The target is an archaeal CoA transferase, possibly a single domain of it, and the binder is a nanobody.

Target sequence: MPYRAFQAADGEVAIAVGSDAQWAKLVAALELTLPEDAEWSTNPSRVTDRVRVETCVAKAVAPLTRAEVEARLVGVPCAPVNRILEALDDAQAKATGARIETDGVPHVASPHRFHT

Starting nanobody, numbered sequentially along the chain: QVQLQESGGGLVQAGGSLRLSCAASGSDFIFLLMGWYRQAPGKLRELVAAITIFGRTVYADSVKGRFTISRDNAKNTVYLQMNSLKAEDTAVYYCNAAQFPGGGEYDYWGQGTQVTVSS

Structure prediction before any mutation:
């Protein structure tokens, strides 16, 4: 954790911390001022103190644009919420048959780009 | 390297239920978007359901009200509960997971699990 949307200056940004290494990157990139008694180096410790952790991150994100947050959080999953929802809407359009299958080329892992 | 492993497929009678699971391994990324696709013989692969990291969902019209997608972000796992199964649900079901930033619509795919619904 955190795994949630935060309010930036120009809209919401989703941030997903999947490891303690990603947390350390977030702390450095957002220049977090941690409480002196904060012991947030592990995910269980952050979950135990969830409210203070999320408040600390929210305070740092609030004055930044979503683009500034993305630019800082290299190596931490992060995207504007509207971009994630647009990707979901594209998936919904394909589910209803509103979009043509793009290239139809199957791939072993990822030979060409196309669908979420 | 990231691997997606599906499980829970099999043979089931019409009207029955199955629960599919897909666990991601080989990376510490939590995916911003995960989903299930299916492909029946002679048909194109189609989206069944997708879910965002914050729980927003979409469903194909053909499965709405019968299927439920969910995820466990701590386990990096996505589930598909399939109820009231019909013969037309017979297909290979594929797990999909996408990283952002990058907008990778097909970043990672599982090997697929067979679901067969008998009349």

All structures and binding effects described here are computed, not measured.

Problem: The first step is V58→N in the binder's CDR2. The valine rests against L88 and Q92 on a target helix. What happens when a polar amide takes its place?

Solution: Predicted affinity falls sharply, and the variant cannot be placed reliably on the target. A short polar side chain probably makes a poor cover for the target's hydrophobic L88. The starting design remains the parent sequence, on which the next step is built.

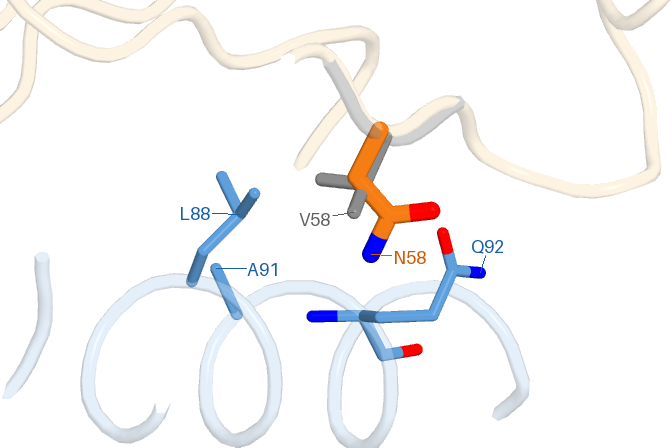
V58→N overlaid on the parent's pose, with the old side chain gray, the new one orange, and target residues L88, A91 and Q92 blue. The close-ups each come from a single predicted structure, whose polar contacts are dashed; the text goes by what most predictions agree on, which may be fewer bonds.

Problem: G102→Q and Y106→E both change the binder's CDR3. G102 only grazes target R83, and Y106 has no lasting partner on the target. Do such positions matter?

Solution: The pair is predicted to be very damaging, and no trustworthy pose emerges. The parent's sparse contacts here do not explain the loss, and neither mutation can be singled out.

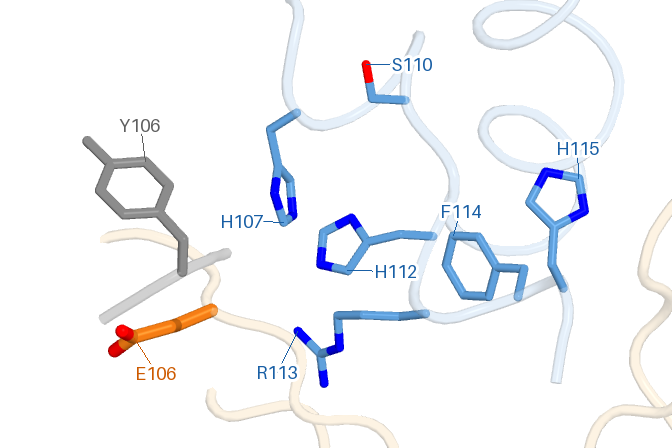
Y106→E, shown with target H107, S110, H112, R113, F114 and H115.

Problem: In CDR1, binder D28 lies against target S19 and hydrogen-bonds to both S19 and Q22. How does D28→M fare?

Solution: Predicted affinity is lower, with the binding geometry left uncertain. Methionine is uncharged and largely nonpolar, so this polar patch may prefer an acidic neighbor.

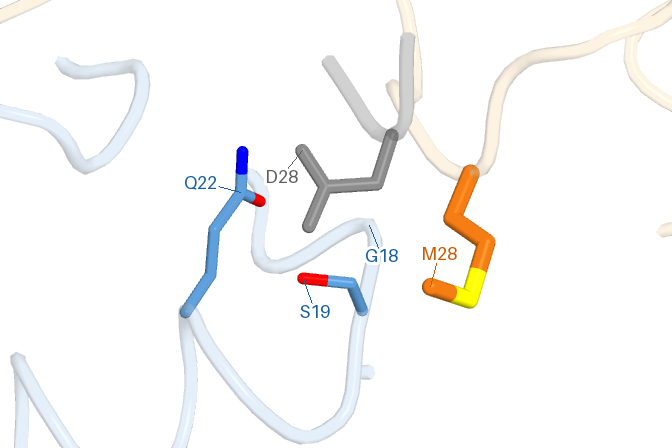
D28→M beside target G18, S19 and Q22.

Problem: This step combines T57→V in CDR2 with F100→K in CDR3. T57 brushes target L88, while F100 brushes target P77 and C78. What is the net effect?

Solution: The predicted effect is negative, and the new contacts cannot be read with confidence. Putting a charge near a mostly nonpolar surface could be costly, though the threonine mutation may also contribute.

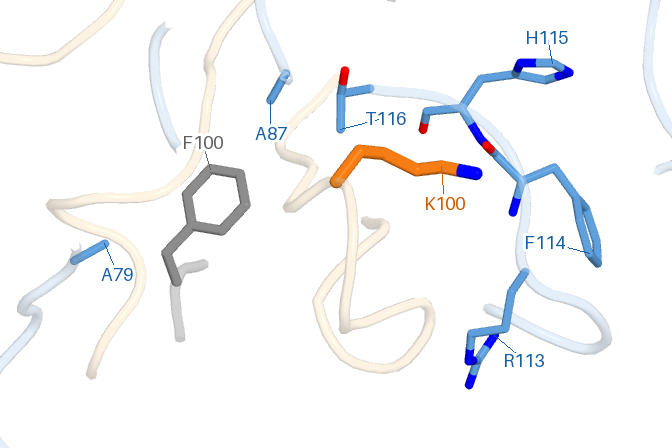
F100→K overlaid on the parent's pose, with target A79, A87 and R113 through T116.

Problem: Binder L33, in CDR1, makes only glancing contact with target A87 and L88. What follows from L33→I, which exchanges one isomer for another?

Solution: Predicted affinity is far lower, and the variant has no dependable pose. Isoleucine branches closer to the backbone and might disturb the loop in this parent, but the contacts alone give no explanation.

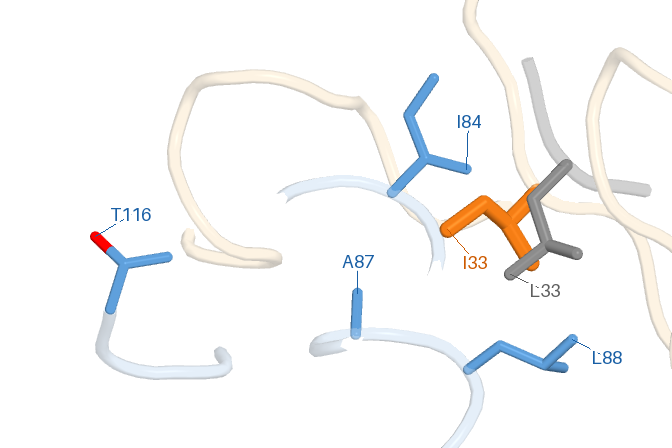
L33→I among target I84, A87, L88 and T116.

Problem: F29→L and Y106→G each remove an aromatic ring from the binder. F29, in CDR1, leans on target P77, whereas Y106 holds no steady contact. Which way does the prediction move?

Solution: Together they are predicted to diminish binding, and the pose is unresolved. A changed fit against target P77 or a floppier CDR3 could be responsible.

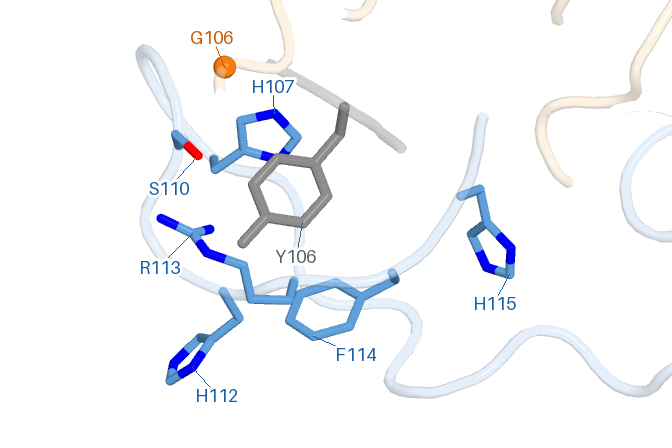
Y106→G overlaid on the parent's pose, with target H107, S110 and H112 through H115.

Problem: D28→E lengthens the binder side chain that hydrogen-bonds to target S19 and Q22. What does an extra methylene do?

Solution: It is predicted to be tolerated, with essentially no change, and the parent sequence is kept. The pose shifts, and E28 merely skims target Q22. Set beside the methionine result, this suggests that acidic character matters more here than the particular hydrogen bonds.

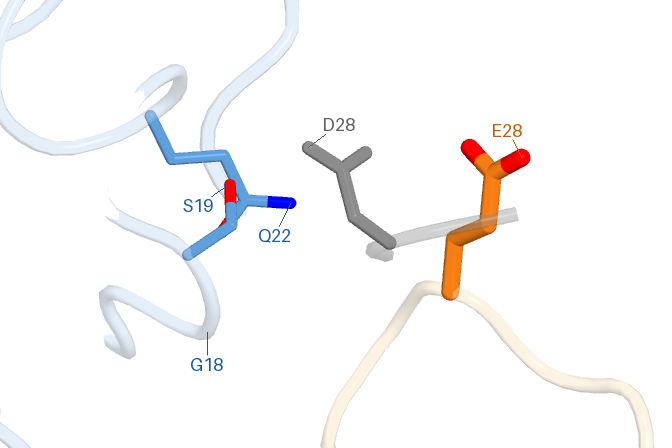
D28→E near target G18, S19 and Q22.

Problem: Binder L32, in CDR1, sits against target I84, and V58 against target L88 and Q92. What comes of making L32→N and V58→S together?

Solution: Predicted affinity falls, and no clear binding arrangement is found. Both mutations put small polar groups next to hydrophobic helix residues, a plausible cost that cannot be divided between them.

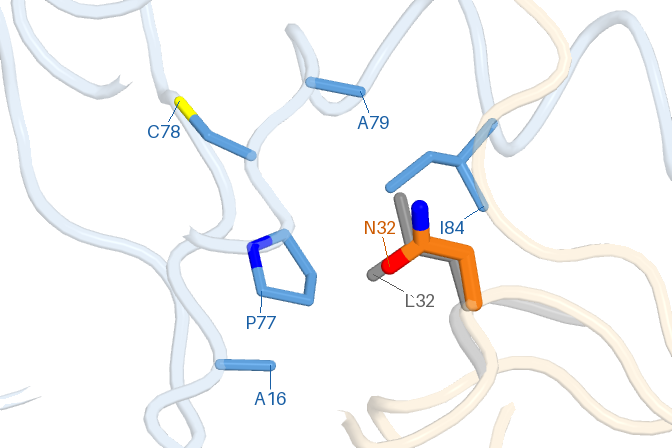
L32→N overlaid on the parent's pose, with target A16, P77, C78, A79 and I84.

Problem: In CDR2, binder T52 contacts target I84 and L88, and the backbone of Y59 hydrogen-bonds to target Q92. How does the design respond to T52→I with Y59→Q?

Solution: This step is predicted to be damaging, and its pose is in doubt. Isoleucine may be too bulky for the space, or the tyrosine ring may help support the binder's own structure.

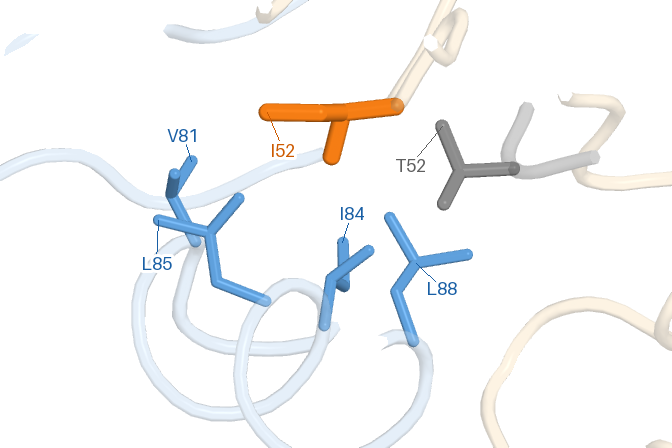
T52→I facing target V81, I84, L85 and L88.

Problem: V58→Q replaces the valine lying on target L88 and Q92, while F100→W enlarges the ring that lightly meets target P77 and C78. What should we expect?

Solution: The predicted effect is strongly negative, with no reliable placement of the binder. An amide at position 58 again accompanies a large loss, which casts suspicion on the glutamine without clearing the tryptophan.

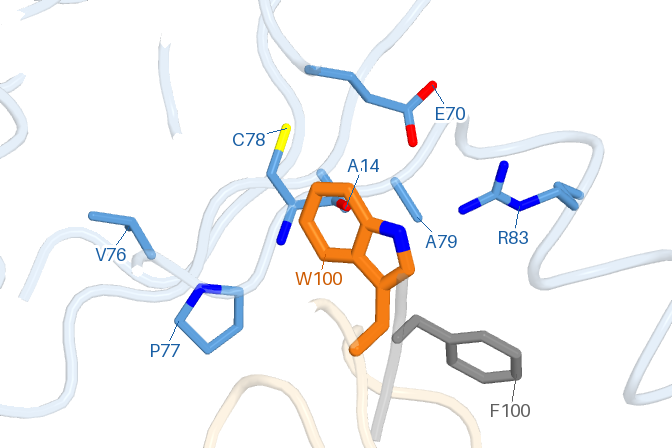
F100→W overlaid on the parent's pose, with target residues including P77, C78, A79 and R83.

Problem: L32→H puts a ring where leucine contacts target I84, and G102→N adds a side chain where glycine grazes target R83. How does this pair fare?

Solution: Predicted affinity rises, and the variant becomes the parent sequence. In a shifted pose, H32 keeps target I84 and also reaches P77, C78 and A79, while N102 just brushes target E70, V74 and C78. Binder F29 gains contact with target Q22, and binder F100 settles on target R83 and I84. The ring's bridge from helix to strand is a likely benefit, although neither mutation is tested alone.

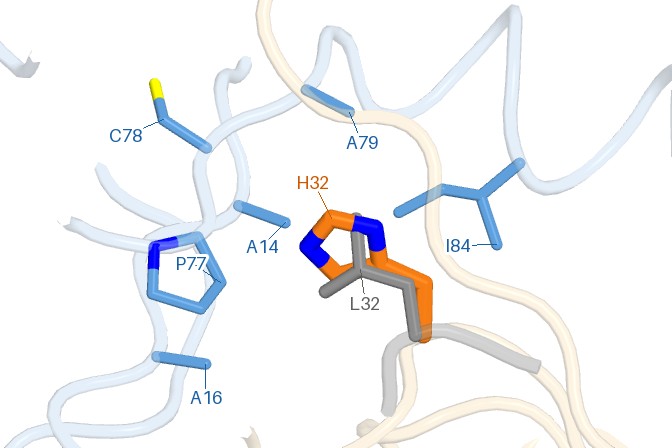
L32→H with target A14, A16, P77, C78, A79 and I84.

Problem: Binder H32 now lies against target P77, C78, A79 and I84. What does H32→F do there?

Solution: It is predicted to boost binding and is carried forward. F32 retains those partners and adds A14, I15 and A16 on a target strand. Elsewhere, binder R56 loses target L85, and binder Q99 loses target P77. A larger ring without polar nitrogens probably fills this nonpolar site more fully and costs less to bury.

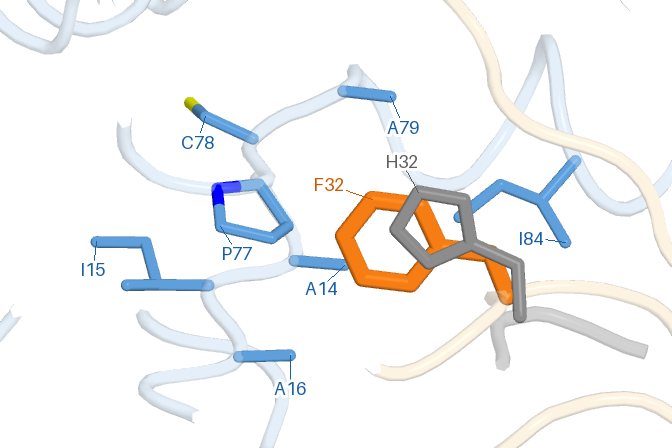
H32→F amid target A14, I15, A16, P77, C78, A79 and I84.

Problem: Binder P101, in CDR3, scarcely reaches target R83. What happens with P101→L?

Solution: Predicted affinity is higher, so L101 joins the parent sequence. The leucine lies along the target loop of G75, V76 and P77. Binder F100 now forms a backbone-to-backbone hydrogen bond with target C78, binder N102 bonds to the backbone of target G75, and binder Q99 regains target P77. Some packing is lost, that of binder I30, F32 and F100 on target A16, A79 and A87 respectively. Removing proline's constraint may let CDR3 align with the target backbone, while leucine adds hydrophobic surface.

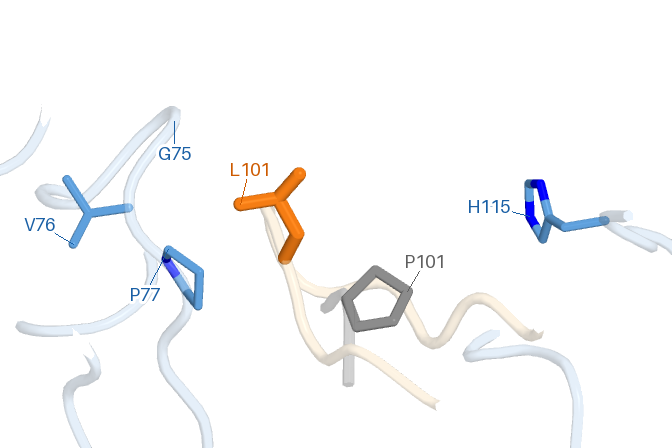
P101→L with target G75, V76, P77 and H115.

Problem: Binder F32 currently touches target A14, I15, A16, P77, C78 and I84. What is the effect of F32→P?

Solution: Predicted affinity falls, and the parent keeps F32. Of those partners, proline reaches only I84. Binder F54 trades target R4 for I84, and binder F29 and L47 gain contacts with target Q22 and Q92 respectively, but these apparently fail to make up for the vacated strand surface.

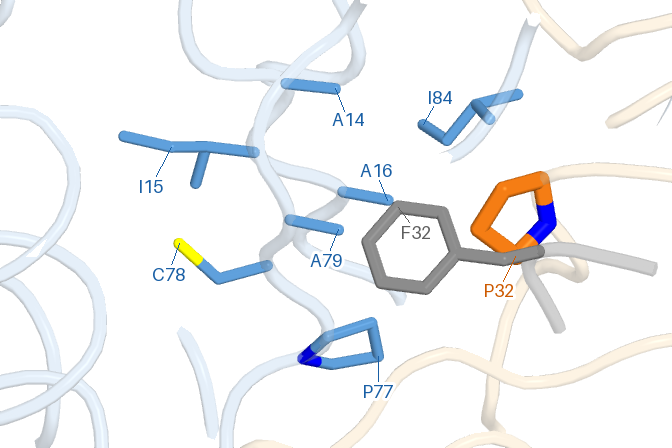
F32→P with target A14 through A16, P77 through A79, and I84.

Problem: Now F32→P comes with L33→I. In the parent, F32 spans the target's strands and I84, and L33 rests on target A87 and L88. How does the combination do?

Solution: Its predicted effect is negative. The pose moves, and I33 adds target I84 to the leucine's contacts, but P32 again touches only I84. Extra contact with the helix seems no substitute for a ring that reaches the strands.

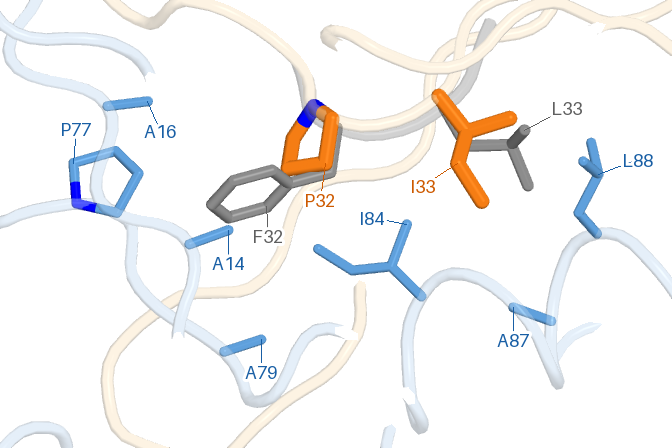
F32→P and L33→I with target A14, A16, P77, A79, I84, A87 and L88.

Problem: Binder R56, in CDR2, lies on target L88, and binder N102 hydrogen-bonds to the backbone of target G75. What do R56→V and N102→T bring?

Solution: They are predicted to diminish binding and are not kept. In an altered pose, V56 contacts target L85 and L88, and T102 bonds to the backbone of target E70. Binder F32 and F54 gain some packing, but L101 leaves target G75 and V76, and I53 leaves target Y3. The reduced contact with the target loop may outweigh the gains.

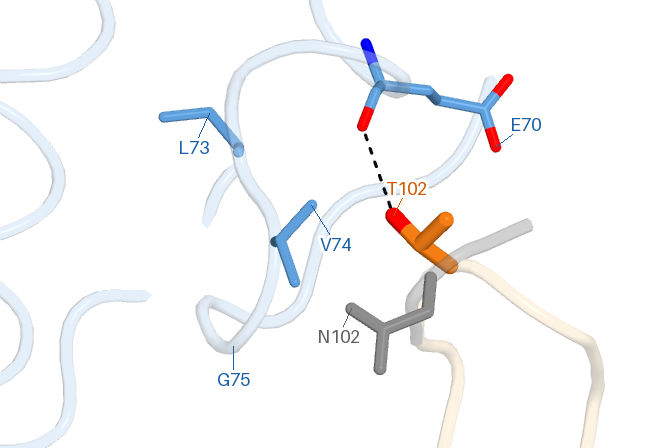
N102→T near target E70, L73, V74 and G75.

Problem: F32→A puts a methyl group where the binder's ring meets target A14, I15, A16, P77, C78 and I84. How does the design respond?

Solution: The mutation is predicted to be damaging, so F32 stays. The binder repositions, and A32 touches only target I84. Since alanine lacks proline's backbone constraint yet loses the same partners, the missing ring is the likelier cause in both cases.

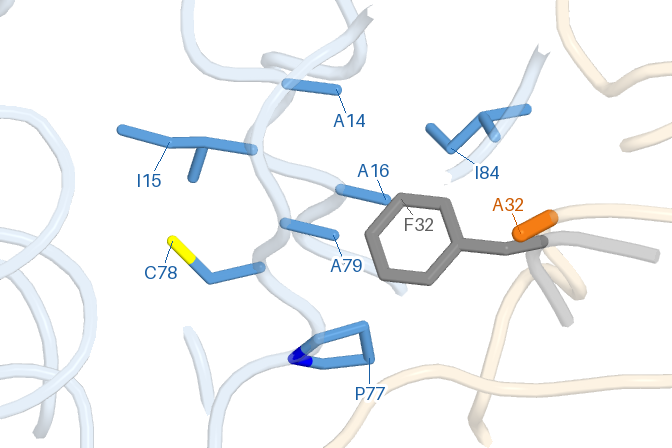
F32→A with target A14, I15, A16, P77, C78, A79 and I84.

Problem: D28→H and V58→Y place rings at two binder sites. D28 hydrogen-bonds to target S19 and Q22, and V58 contacts target L88 and Q92. Which way does this step go?

Solution: Predicted affinity is much lower. H28 only skims target G18, S19 and Q22, while Y58 keeps the valine's partners. The binder shifts, gaining some contacts but pulling F29, T52 and I53 away from target P77, L88 and Y3 respectively. Losing the acid, accommodating the bulky tyrosine, or both could account for the drop.

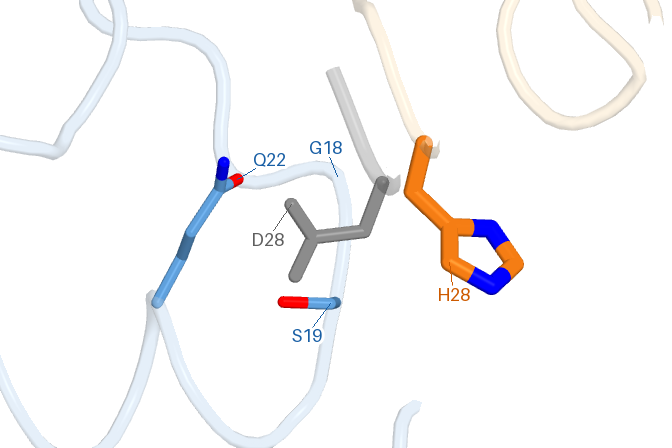
D28→H beside target G18, S19 and Q22.

Problem: F29→D and V58→K each introduce a charge. Binder F29 leans on target P77, and V58 lies against target L88 and Q92. What is their combined effect?

Solution: The pair is predicted to be advantageous, and both mutations enter the parent sequence. D29 stays on target P77 and hydrogen-bonds to target Q22, while binder D28 gives up its bonds to target S19 and Q22. K58 keeps target L88 and bonds to the backbone of target D89. Binder I30, F32 and R45 pick up target A16, A79 and A95 respectively, and binder Q99 leaves target P77. Lysine's long hydrocarbon stem can probably cover the leucine while its tip reaches a polar partner, though the credit cannot be assigned to either mutation alone.

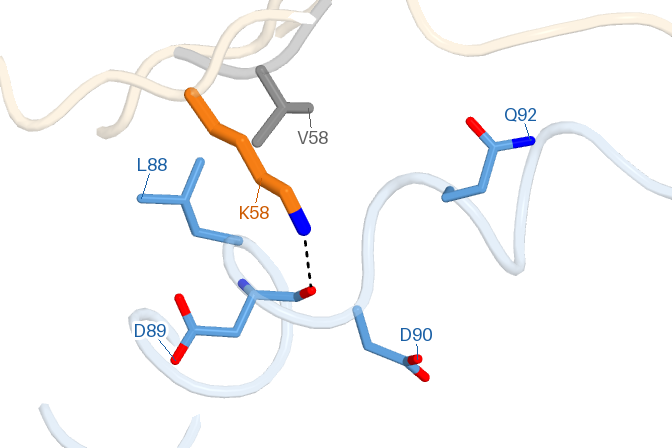
V58→K with target L88, D89, D90 and Q92.

This variant is the best design overall. It carries F29→D, L32→F, V58→K, P101→L and G102→N, its interface is modelled with confidence, and its predicted affinity is far higher than that of the starting nanobody.

Final sequence: QVQLQESGGGLVQAGGSLRLSCAASGSDDIFFLMGWYRQAPGKLRELVAAITIFGRTKYADSVKGRFTISRDNAKNTVYLQMNSLKAEDTAVYYCNAAQFLNGGEYDYWGQGTQVTVSS

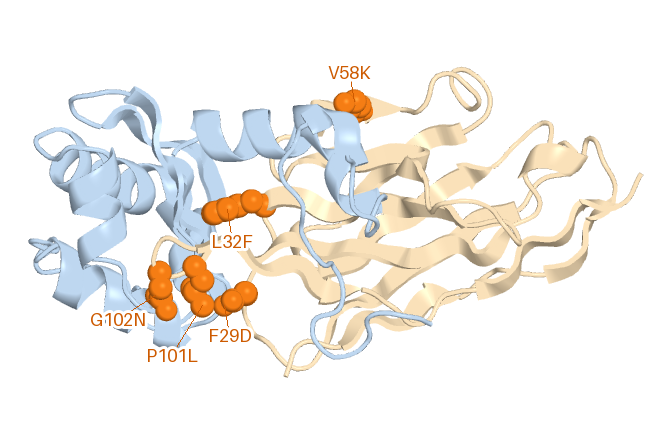
The whole final complex, with the target pale blue, the binder pale orange, and the side chains that differ from the start as orange spheres.

What does this target want from a binder? The predictions most clearly favor a nonpolar aromatic ring at binder position 32, filling the site between the target's strands, P77 and I84. Phenylalanine does better there than histidine, proline or alanine. In CDR3 they favor leucine over proline at 101, lying along target G75 to P77, with F100 and N102 hydrogen-bonding to the target backbone on either side.

Along the target helix, binder L33, T52, R56 and K58 surround target L88. Position 58 appears to suit a side chain that offers this leucine an aliphatic surface, as valine and lysine do. Near target S19 and Q22, the predictions favor an acid at binder position 28 and accept another at 29. The final model also sets binder F54 against the target's strands and forms a salt bridge between binder D107 and target K94, though no step tests those positions.

The predictions argue against shrinking position 32, and against methionine at 28, asparagine at 58 and, at least in the starting design, isoleucine at 33. Serine, glutamine or tyrosine at 58 and lysine or tryptophan at 100 also look unfavorable, with less certainty because each comes paired with another mutation.